Researcher: The target is a haloacid dehalogenase-like hydrolase from Mobiluncus.

Target sequence: MVTSKNLAGLKPEVVIFDLDGTMLNSQPLINDCLRMMVRDMFGPERAAQLTDASMQKYLGPPLMFSMQDINPQGTEADWDAMIAWFRGYFLPRANESDLFAGIPQTLETLRKRGYRLAVGTSKMESAAIDVLTHHGVADLFETIGGAASDLGRTTKAEVLHEVLRRVGLSEHPERALMIGDRFYDAEGAAKWGIPCILATWNKPLDPGEDEKAVGVVGSTDELLALLPGRNQD

Starting nanobody, numbered sequentially along the chain: QVQLVESGGGLVQPGGRLRLSCAASGFIFSLFLFQWYRQSPGTERELVAAIYPSGSSTDYGDSVKGRFTISRDNAKTTVYLEMNSLKPEDTATYYCSARNPRGEYWGRGTQVTVSS

Backbone model:
């Protein structure tokens, strides 16, 4: 377990959570839908090459990265078609994924401690709103920021920029705190000066993955211990 | 809605040829996986051929490899099954199917009979 590195002096006002892999145990559904898309677009032999291990890299980044990695000889039109097929399998089933244990209580506790909450996800924004509404936690968040390809917002960094704008912290990003599970979260946060804590309750970090993170937590209790409250005179 | 209408079936002698057509009407023909299946009485439906979206990639059942060819014409929104060197065991009702993530659609079938 990599411990906290750089938490001295942090006074976050807004805690920004990633969705897939941080709050939502979505990897099994994503893997199944990727395999179904590849089977039906390229054939069953190609789909059999996608193991759960080989697909771990596809949790977190934008869908375009995943499609380009799966089909490197494709065109933009080919990758757009793959995204459409994936979403066709995924969206009707989006509510099959559960929140990780302890997430609803953690969110409610942070709100009680005076933190504002937001979501910053590479998932399509409407889908993020839908799944969080399904799980009864959407109202805990001030804003749910996600991807909007038609607005040119597809990367974590672009999403976090928009979240900062919505919560009024564009000029004070150090007052936000990103909670993610992959290096993409720490990289995206670092681009705007947002400190980032990485969670390992989905999977262990790869070597070096926490390079740009200010801390690592192995449980929601460890996260809560780092965020005792905003109560100040 | 996707609608599928098969045609081109009939009676043919062993060694003969037939071309089946599957005329599709739908919103975006090129985004569907198209397949031909066949079924004889008392058997399960058998995959004959598949043509995948976004290209010319195809697959065939073992019993028809080298004899049958699936193709598509996007401009005519039609899928074809070219059947050569027909054998009596190819006798079946042939069904066209179209699939995308939201559903699977079937035609009513066309009969192919290979007999002396």
């Amino acid at each position: 377990m990599v411990t906290s590195k750089n938490l001295a002096g942090l006074k976050p006002e807004v805690v920004i959570f990633d969705l897939d892999g941080t709050m939502l145990n979505s990897q099994p559904l994503i893997n199944d839908c990727l395999r179904m898309m590849v089977r039906d677009m390229f054939g069953p032999e190609r789909a059999a090459q996608l193991t759960d291990a080989s697909m771990q890299k596809y949790l977190g980044p934008p869908l375009m990265f995943s499609m380009q990695d799966i089909n490197p000889q494709g065109t933009e039109a080919d990758w757009d078609a793959m995204i459409a097929w994936f979403r066709g399998y995924f969206l009707p089933r989006a509510n099959e994924s559960d929140l990780f244990a302890g997430i609803p209580q953690t969110l409610e506790t942070l709100r009680k401690r005076g933190y504002r909450l937001a979501v910053g996800t590479s998932k399509m924004e409407s889908a993020a709103i839908d799944v969080l509404t399904h799980h009864g936690v959407a109202d805990l968040f001030e804003t749910i920021g996600g991807a909007a390809s038609d607005l040119g917002r597809t990367t974590k960094a672009e999403v976090l920029h928009e979240v900062l704008r919505r919560v009024g912290l564009s000029e004070h990003p150090e007052r936000a705190l990103m909670i993610g599970d992959r290096f993409y979260d720490a990289e995206g946060a670092a681009k705007w000066g947002i400190p980032c804590i990485l969670a390992t309750w989905n999977k262990p970090l790869d070597p070096g993955e926490d390079e740009k993170a200010v801390g690592v937590v192995g449980s929601t209790d460890e996260l809560l211990a780092l965020l005792p409250g905003r109560n100040q005179d | 809605q996707v609608q599928l209408v098969e045609s081109g079936g009939g009676l043919v002698q062993p060694g003969g040829r037939l071309r089946l057509s599957c005329a599709a009407s739908g919103f975006i023909f090129s985004l569907f996986l198209f397949q031909w299946y066949r079924q004889s009485p008392g058997t399960e439906r058998e995959l004959v051929a598949a043509i995948y979206p976004s290209g010319s990639s195809t697959d065939y059942g073992d019993s028809v490899k080298g004899r049958f060819t699936i193709s598509r014409d996007n401009a005519k929104t039609t899928v074809y099954l070219e059947m050569n060197s027909l054998k009596p065991e190819d006798t079946a009702t042939y069904y066209c199917s179209a699939r995308n993530p939201r559903g699977e659609y079937w035609g009513r079938g066309t009969q192919v009979t290979v007999s002396s």

Modeller: All structures and binding outcomes here are computed, with no measured affinities behind them.

Researcher: What do L31I, F32M and N100D do together?

Modeller: The modelled interface improves, and this mutant becomes the reference. In CDR1, Ile31 sits against the target's Ala81 and keeps leucine's backbone hydrogen bond to Trp85, while Met32 only grazes that tryptophan, as phenylalanine did. In CDR3, Asp100 has less contact with Trp85 than asparagine had. Elsewhere in the binder, Arg99 gains Trp85, Pro53 loses it, and Pro101 trades the target's Gly88 and Tyr89 for Ala84. No single edit can take the credit.

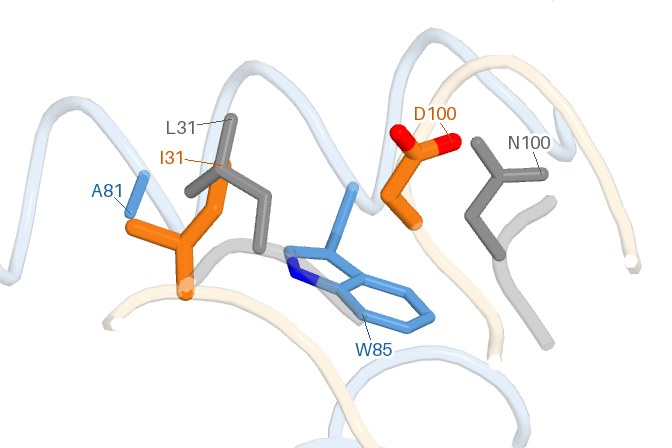
L31I and N100D near target Ala81 and Trp85, with old side chains gray, new ones orange and target residues blue. Each close-up shows one of several predicted models, with close polar atoms joined by dashes; the discussion ignores those that don't recur across predictions.

Researcher: And I31V?

Modeller: Computed binding goes down. Ile31 rests on the target's Ala81, whereas the valine mutant cannot be placed reliably. Valine is one carbon shorter and may reach that small hydrophobic side chain less well.

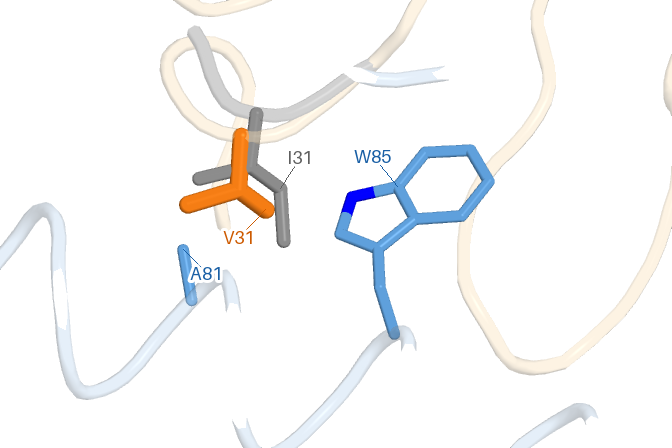
I31V beside target Ala81 and Trp85.

Researcher: How does P101F fare?

Modeller: It ranks worse. Pro101 lies against the target's Ala84 and Trp85, and with phenylalanine the binding position is uncertain. Proline both restrains the backbone and offers a compact nonpolar surface, so the edit may loosen CDR3 or crowd the target helix.

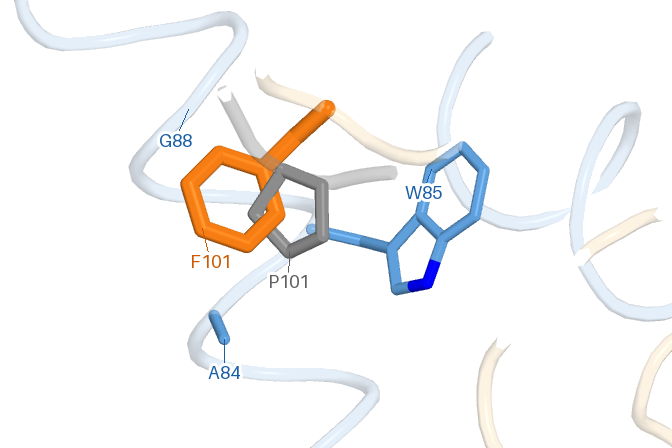
P101F with target Ala84, Trp85 and Gly88.

Researcher: What about D59N, in CDR2?

Modeller: That is a predicted loss. Asp59 only brushes the target's Pro44, and the mutant has no dependable placement. The edit removes a negative charge while keeping nearly the same shape, but so faint a contact doesn't explain the result.

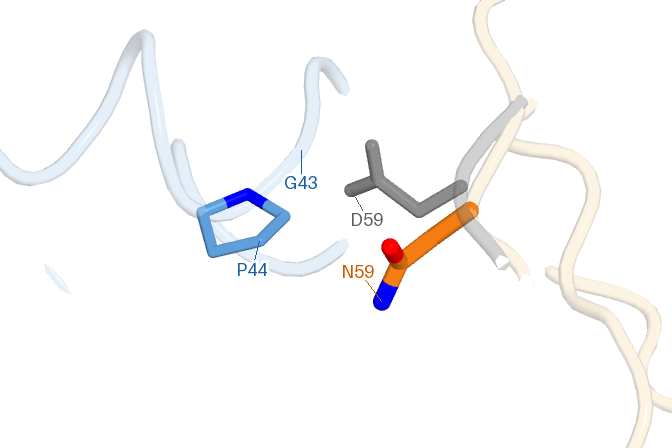
D59N near target Gly43 and Pro44.

Researcher: What happens with D100A?

Modeller: The mutant is predicted to bind more weakly. Asp100 makes only marginal contact with the target's Trp85, yet with alanine the complex is poorly defined. The carboxylate might help shape CDR3, though the contacts offer no evidence for that.

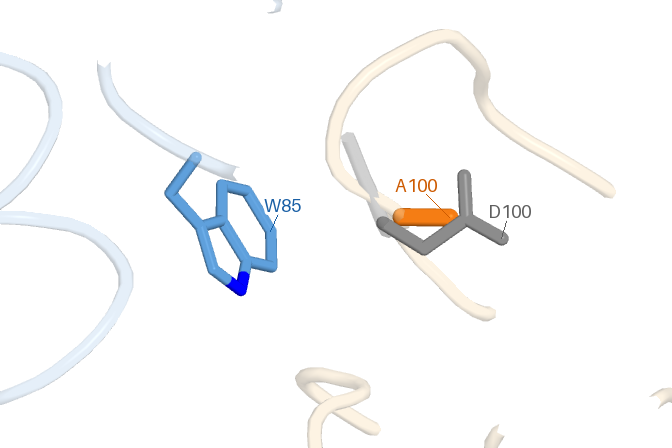
D100A next to target Trp85.

Researcher: Suppose M32I, P53L and D59S are combined.

Modeller: The modelled interface deteriorates sharply. In the reference, Pro53 leans on the target's Met41, while Met32 and Asp59 just skim Trp85 and Pro44. The mutant's placement is too uncertain to give new contacts. Losing proline's rigidity could disturb CDR2, but the edits cannot be separated.

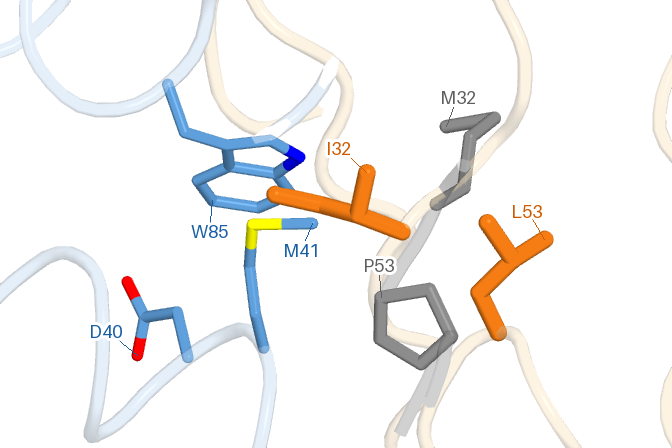
M32I and P53L with target Asp40, Met41 and Trp85, the mutant laid onto the reference pose.

Researcher: What does Y52H do in CDR2?

Modeller: It ranks far worse. Tyr52 spreads across the target's Met41, Phe42 and Gly43, where a helix ends in a turn. With histidine, no trustworthy arrangement emerges. Its ring is aromatic but smaller and more polar, and probably covers that surface poorly.

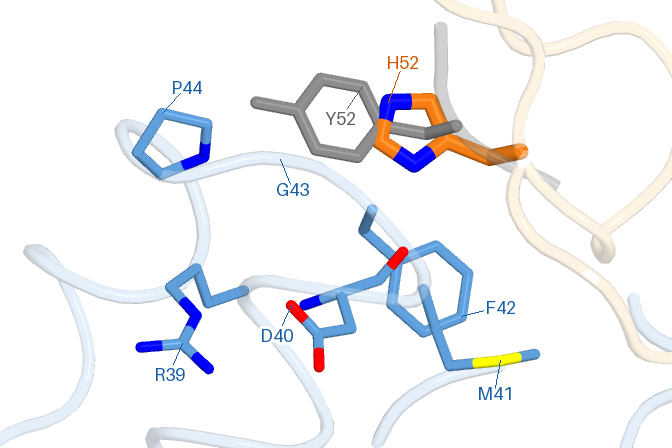
Y52H against the target stretch from Arg39 to Pro44.

Researcher: And Y52M?

Modeller: Computed binding falls, and the nanobody shifts. Of tyrosine's partners, Met52 keeps only Phe42. The binder's Ile31 gains the target's Ala84, Pro53 gains Ala81, and Ser54 leaves Phe42 and hydrogen-bonds to Asp78. The binder's Leu33 loses Asp40, and Arg99 moves away from the like-charged Arg39. A flexible hydrophobic chain seems able to retain some contact without holding the position as a flat ring does.

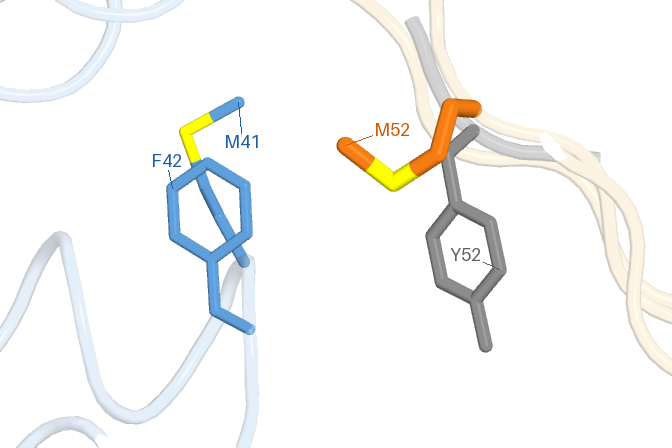
Y52M with target Met41 and Phe42, the old binder laid onto the new pose.

Researcher: How about arginine there, Y52R?

Modeller: The predicted loss is large, and no clear binding mode replaces tyrosine's contact with the target's Met41 to Gly43. Arginine has a flat tip, but it is charged and on a flexible stalk, likely a poor match for this mostly nonpolar patch.

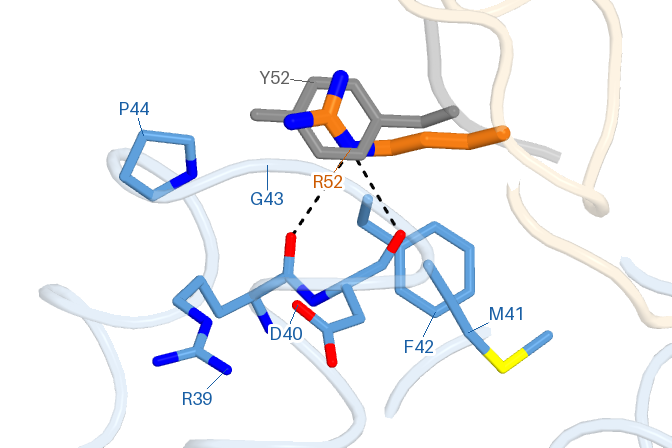
Y52R facing target residues Arg39 through Pro44.

Researcher: Does Y52K behave differently?

Modeller: It too ranks much worse than the reference. Tyrosine's ring is gone from the target's turn, and where the binder sits is unclear. Covering lysine's charge without a partner would plausibly be costly.

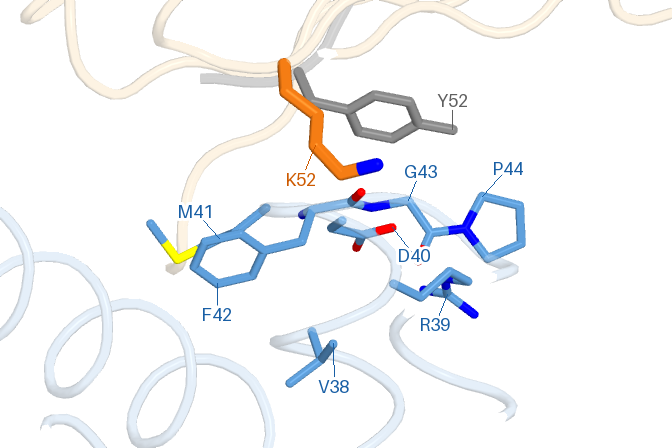
Y52K with target Val38 through Pro44, the mutant laid onto the reference pose.

Researcher: What comes of R99G, in CDR3?

Modeller: Computed binding drops steeply. Arg99 forms a salt bridge with the target's Asp40 and lies against Trp85, although it is also near the positive Arg39. Glycine can supply neither favorable contact and makes the loop more flexible, and the mutant has no reliable placement. Arginine's benefits apparently outweigh any repulsion.

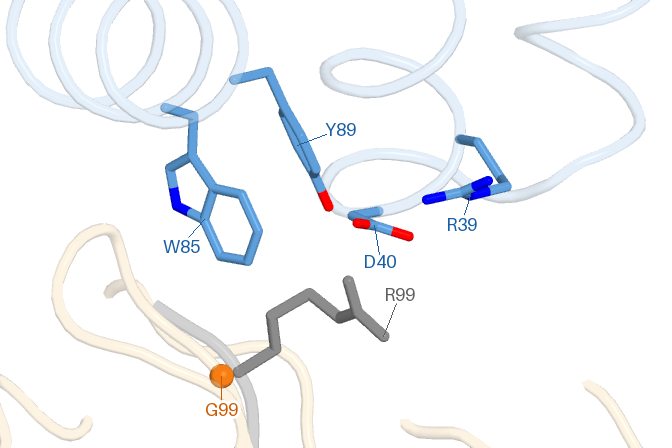
R99G with target Arg39, Asp40, Trp85 and Tyr89, the mutant laid onto the reference pose.

Researcher: What about a negative charge, with Y52E?

Modeller: This mutant is predicted to bind far more weakly, with an unresolved position on the target. Glutamate lacks the ring that covered Met41 to Gly43, and may be repelled by the target's Asp40. Since both charge signs fare badly, losing the broad nonpolar face is the likelier common cause.

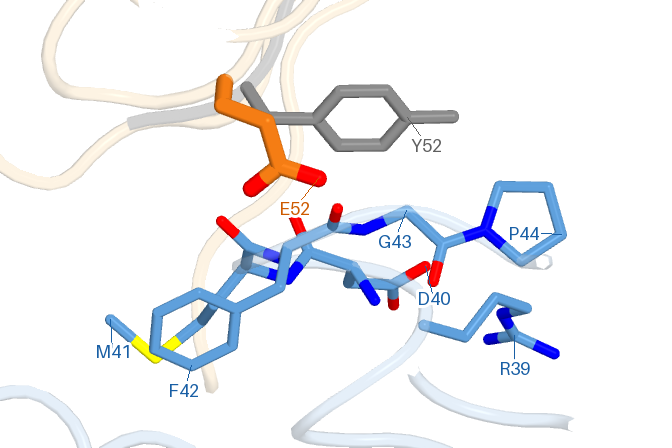
Y52E with target Arg39 through Pro44, the mutant laid onto the reference pose.

Researcher: What is the effect of S54Y, also in CDR2?

Modeller: It brings a large predicted gain and becomes the reference. Ser54 touched the target's Phe42 and hydrogen-bonded to the Met41 backbone through both its side chain and its own backbone. Tyr54 keeps the backbone-to-backbone bond, nestles against Met41, Phe42 and Asp78, and hydrogen-bonds to Asp78. The binder's Tyr52 exchanges Met41 for Pro44, and Ser57 gains a hydrogen bond to the Phe42 backbone. Tyrosine probably suits this spot because its ring covers hydrophobic surface while its hydroxyl reaches an acid on another helix.

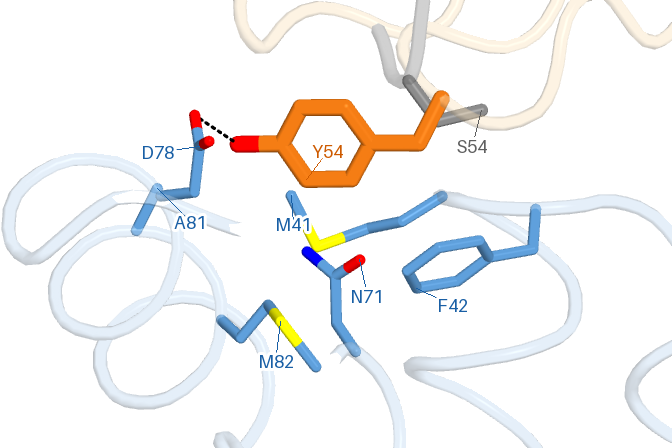
S54Y among target Met41, Phe42, Asn71, Asp78, Ala81 and Met82.

Researcher: With Tyr54 in place, how does Y52L do?

Modeller: The modelled interface deteriorates badly. Tyr52 in this reference contacts the target's Asp40, Phe42, Gly43 and Pro44, while leucine merely grazes the stretch from Arg39 to Gly43. The binder's Ser57 also loses its bond to Phe42. Hydrophobicity alone seems insufficient, as a branched chain cannot lie flat across the turn.

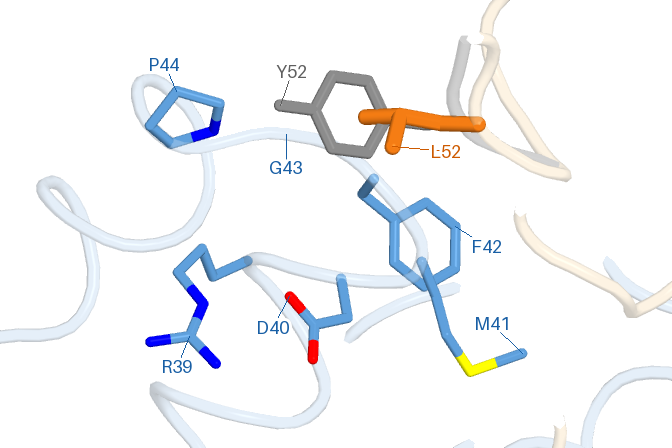
Y52L alongside target Arg39 through Pro44.

Researcher: And L33N, in CDR1?

Modeller: Computed binding goes up, so Asn33 is carried into the reference. Leucine simply rested against the target's Asp40, whereas asparagine hydrogen-bonds to that residue's backbone. The binder's Arg99 also comes to lie against Arg39. A small polar group probably fits beside this acidic residue better than a greasy one.

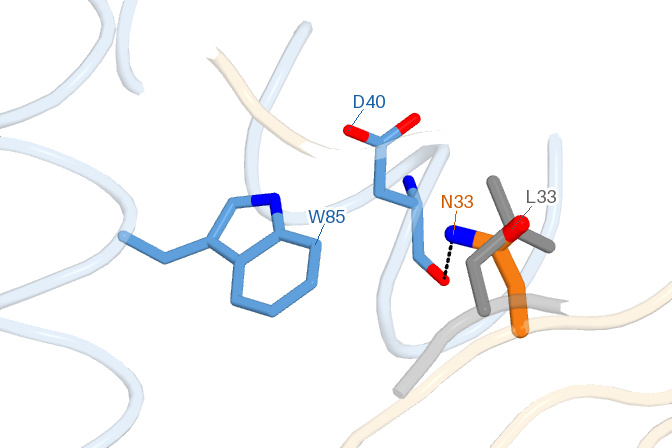
L33N with target Asp40 and Trp85.

Researcher: What does Y52F change?

Modeller: It ranks about level with the reference, which keeps its tyrosine. Phenylalanine covers the same target residues, Phe42, Gly43 and Pro44. That suggests the six-membered ring does the work and the hydroxyl adds little.

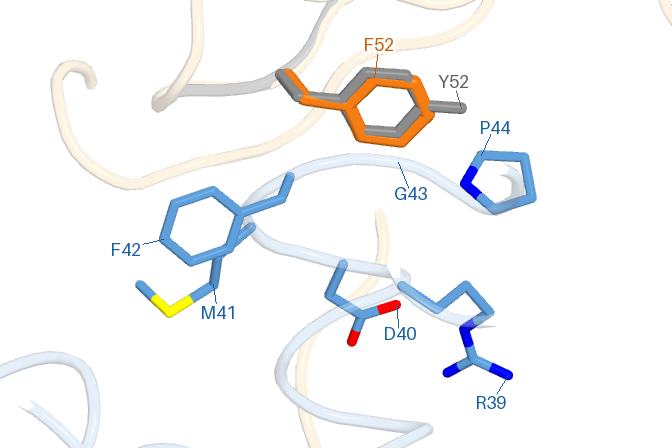
Y52F over target Arg39 through Pro44.

Researcher: And I31F, N33T and Y52F together?

Modeller: They rank far worse. Where Ile31 met the target's Ala81 and Trp85, Phe31 meets Ala77, Asp78 and Ala81, giving up the tryptophan. Thr33 retains the bond to the Asp40 backbone, and Phe52 retains tyrosine's contacts. Because Y52F alone was neutral, suspicion falls on the CDR1 edits. The bulky Phe31 is a plausible cause, but neither is isolated.

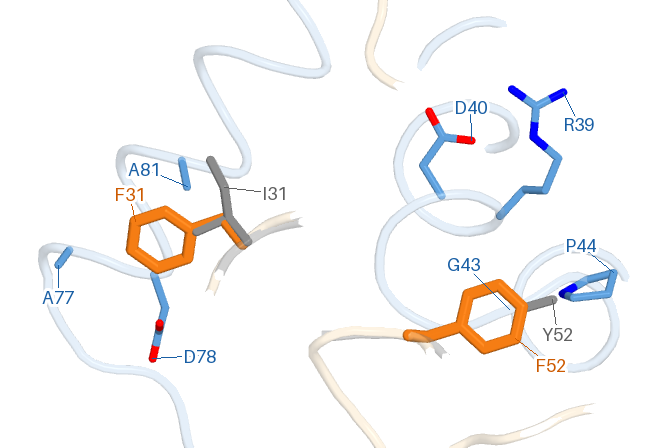
Y52F and I31F with target Arg39, Asp40, Gly43, Pro44, Ala77, Asp78 and Ala81.

Researcher: Which design comes out best overall?

Modeller: The one carrying L31I, F32M, L33N, S54Y and N100D. It ranks far better than the start, and its interface is predicted with confidence.

Its sequence: QVQLVESGGGLVQPGGRLRLSCAASGFIFSIMNFQWYRQSPGTERELVAAIYPYGSSTDYGDSVKGRFTISRDNAKTTVYLEMNSLKPEDTATYYCSARDPRGEYWGRGTQVTVSS

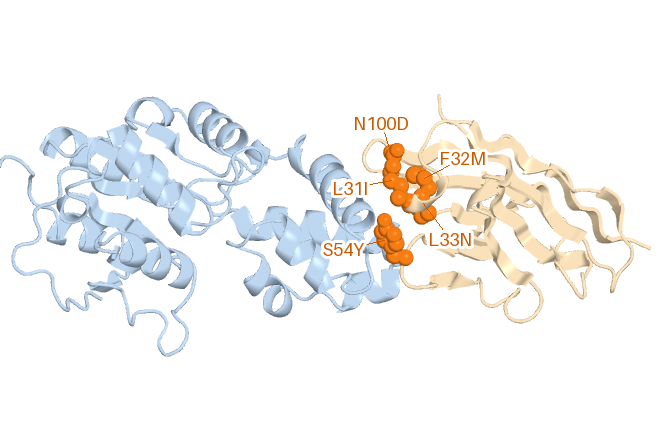
The whole final complex, with the target pale blue, the binder pale orange and side chains that differ from the start as orange spheres.

Researcher: So what does this target want from a binder?

Modeller: The predictions favor covering two neighboring surfaces. At the target's stretch from Arg39 to Pro44, binder position 52 needs a flat, six-membered aromatic ring, tyrosine or phenylalanine, over Phe42, Gly43 and Pro44. Tyrosine at 54 gives the largest gain from a single edit, and in the final model it spans Met41, Phe42, Asp78 and Met82 while hydrogen-bonding to Asp78. The binder's Pro53 rests on Met41, and its Asn33 and Ser57 bond to exposed target backbone. Arginine at 99 supplies the salt bridge to Asp40.

On the target's Trp85 helix, the predictions favor isoleucine at binder position 31, against Ala81 and Trp85, and a compact proline at 101, which finishes against Trp85, Gly88 and Tyr89. The binder's Met32 and Asp100 also lie on Trp85.

They disfavor histidine, aliphatic or charged side chains at 52, shortening Ile31, enlarging Pro101 and stripping away Arg99. Even light contacts deserve care, since replacing either Asp59 or Asp100 lowers computed binding for reasons the contacts don't reveal.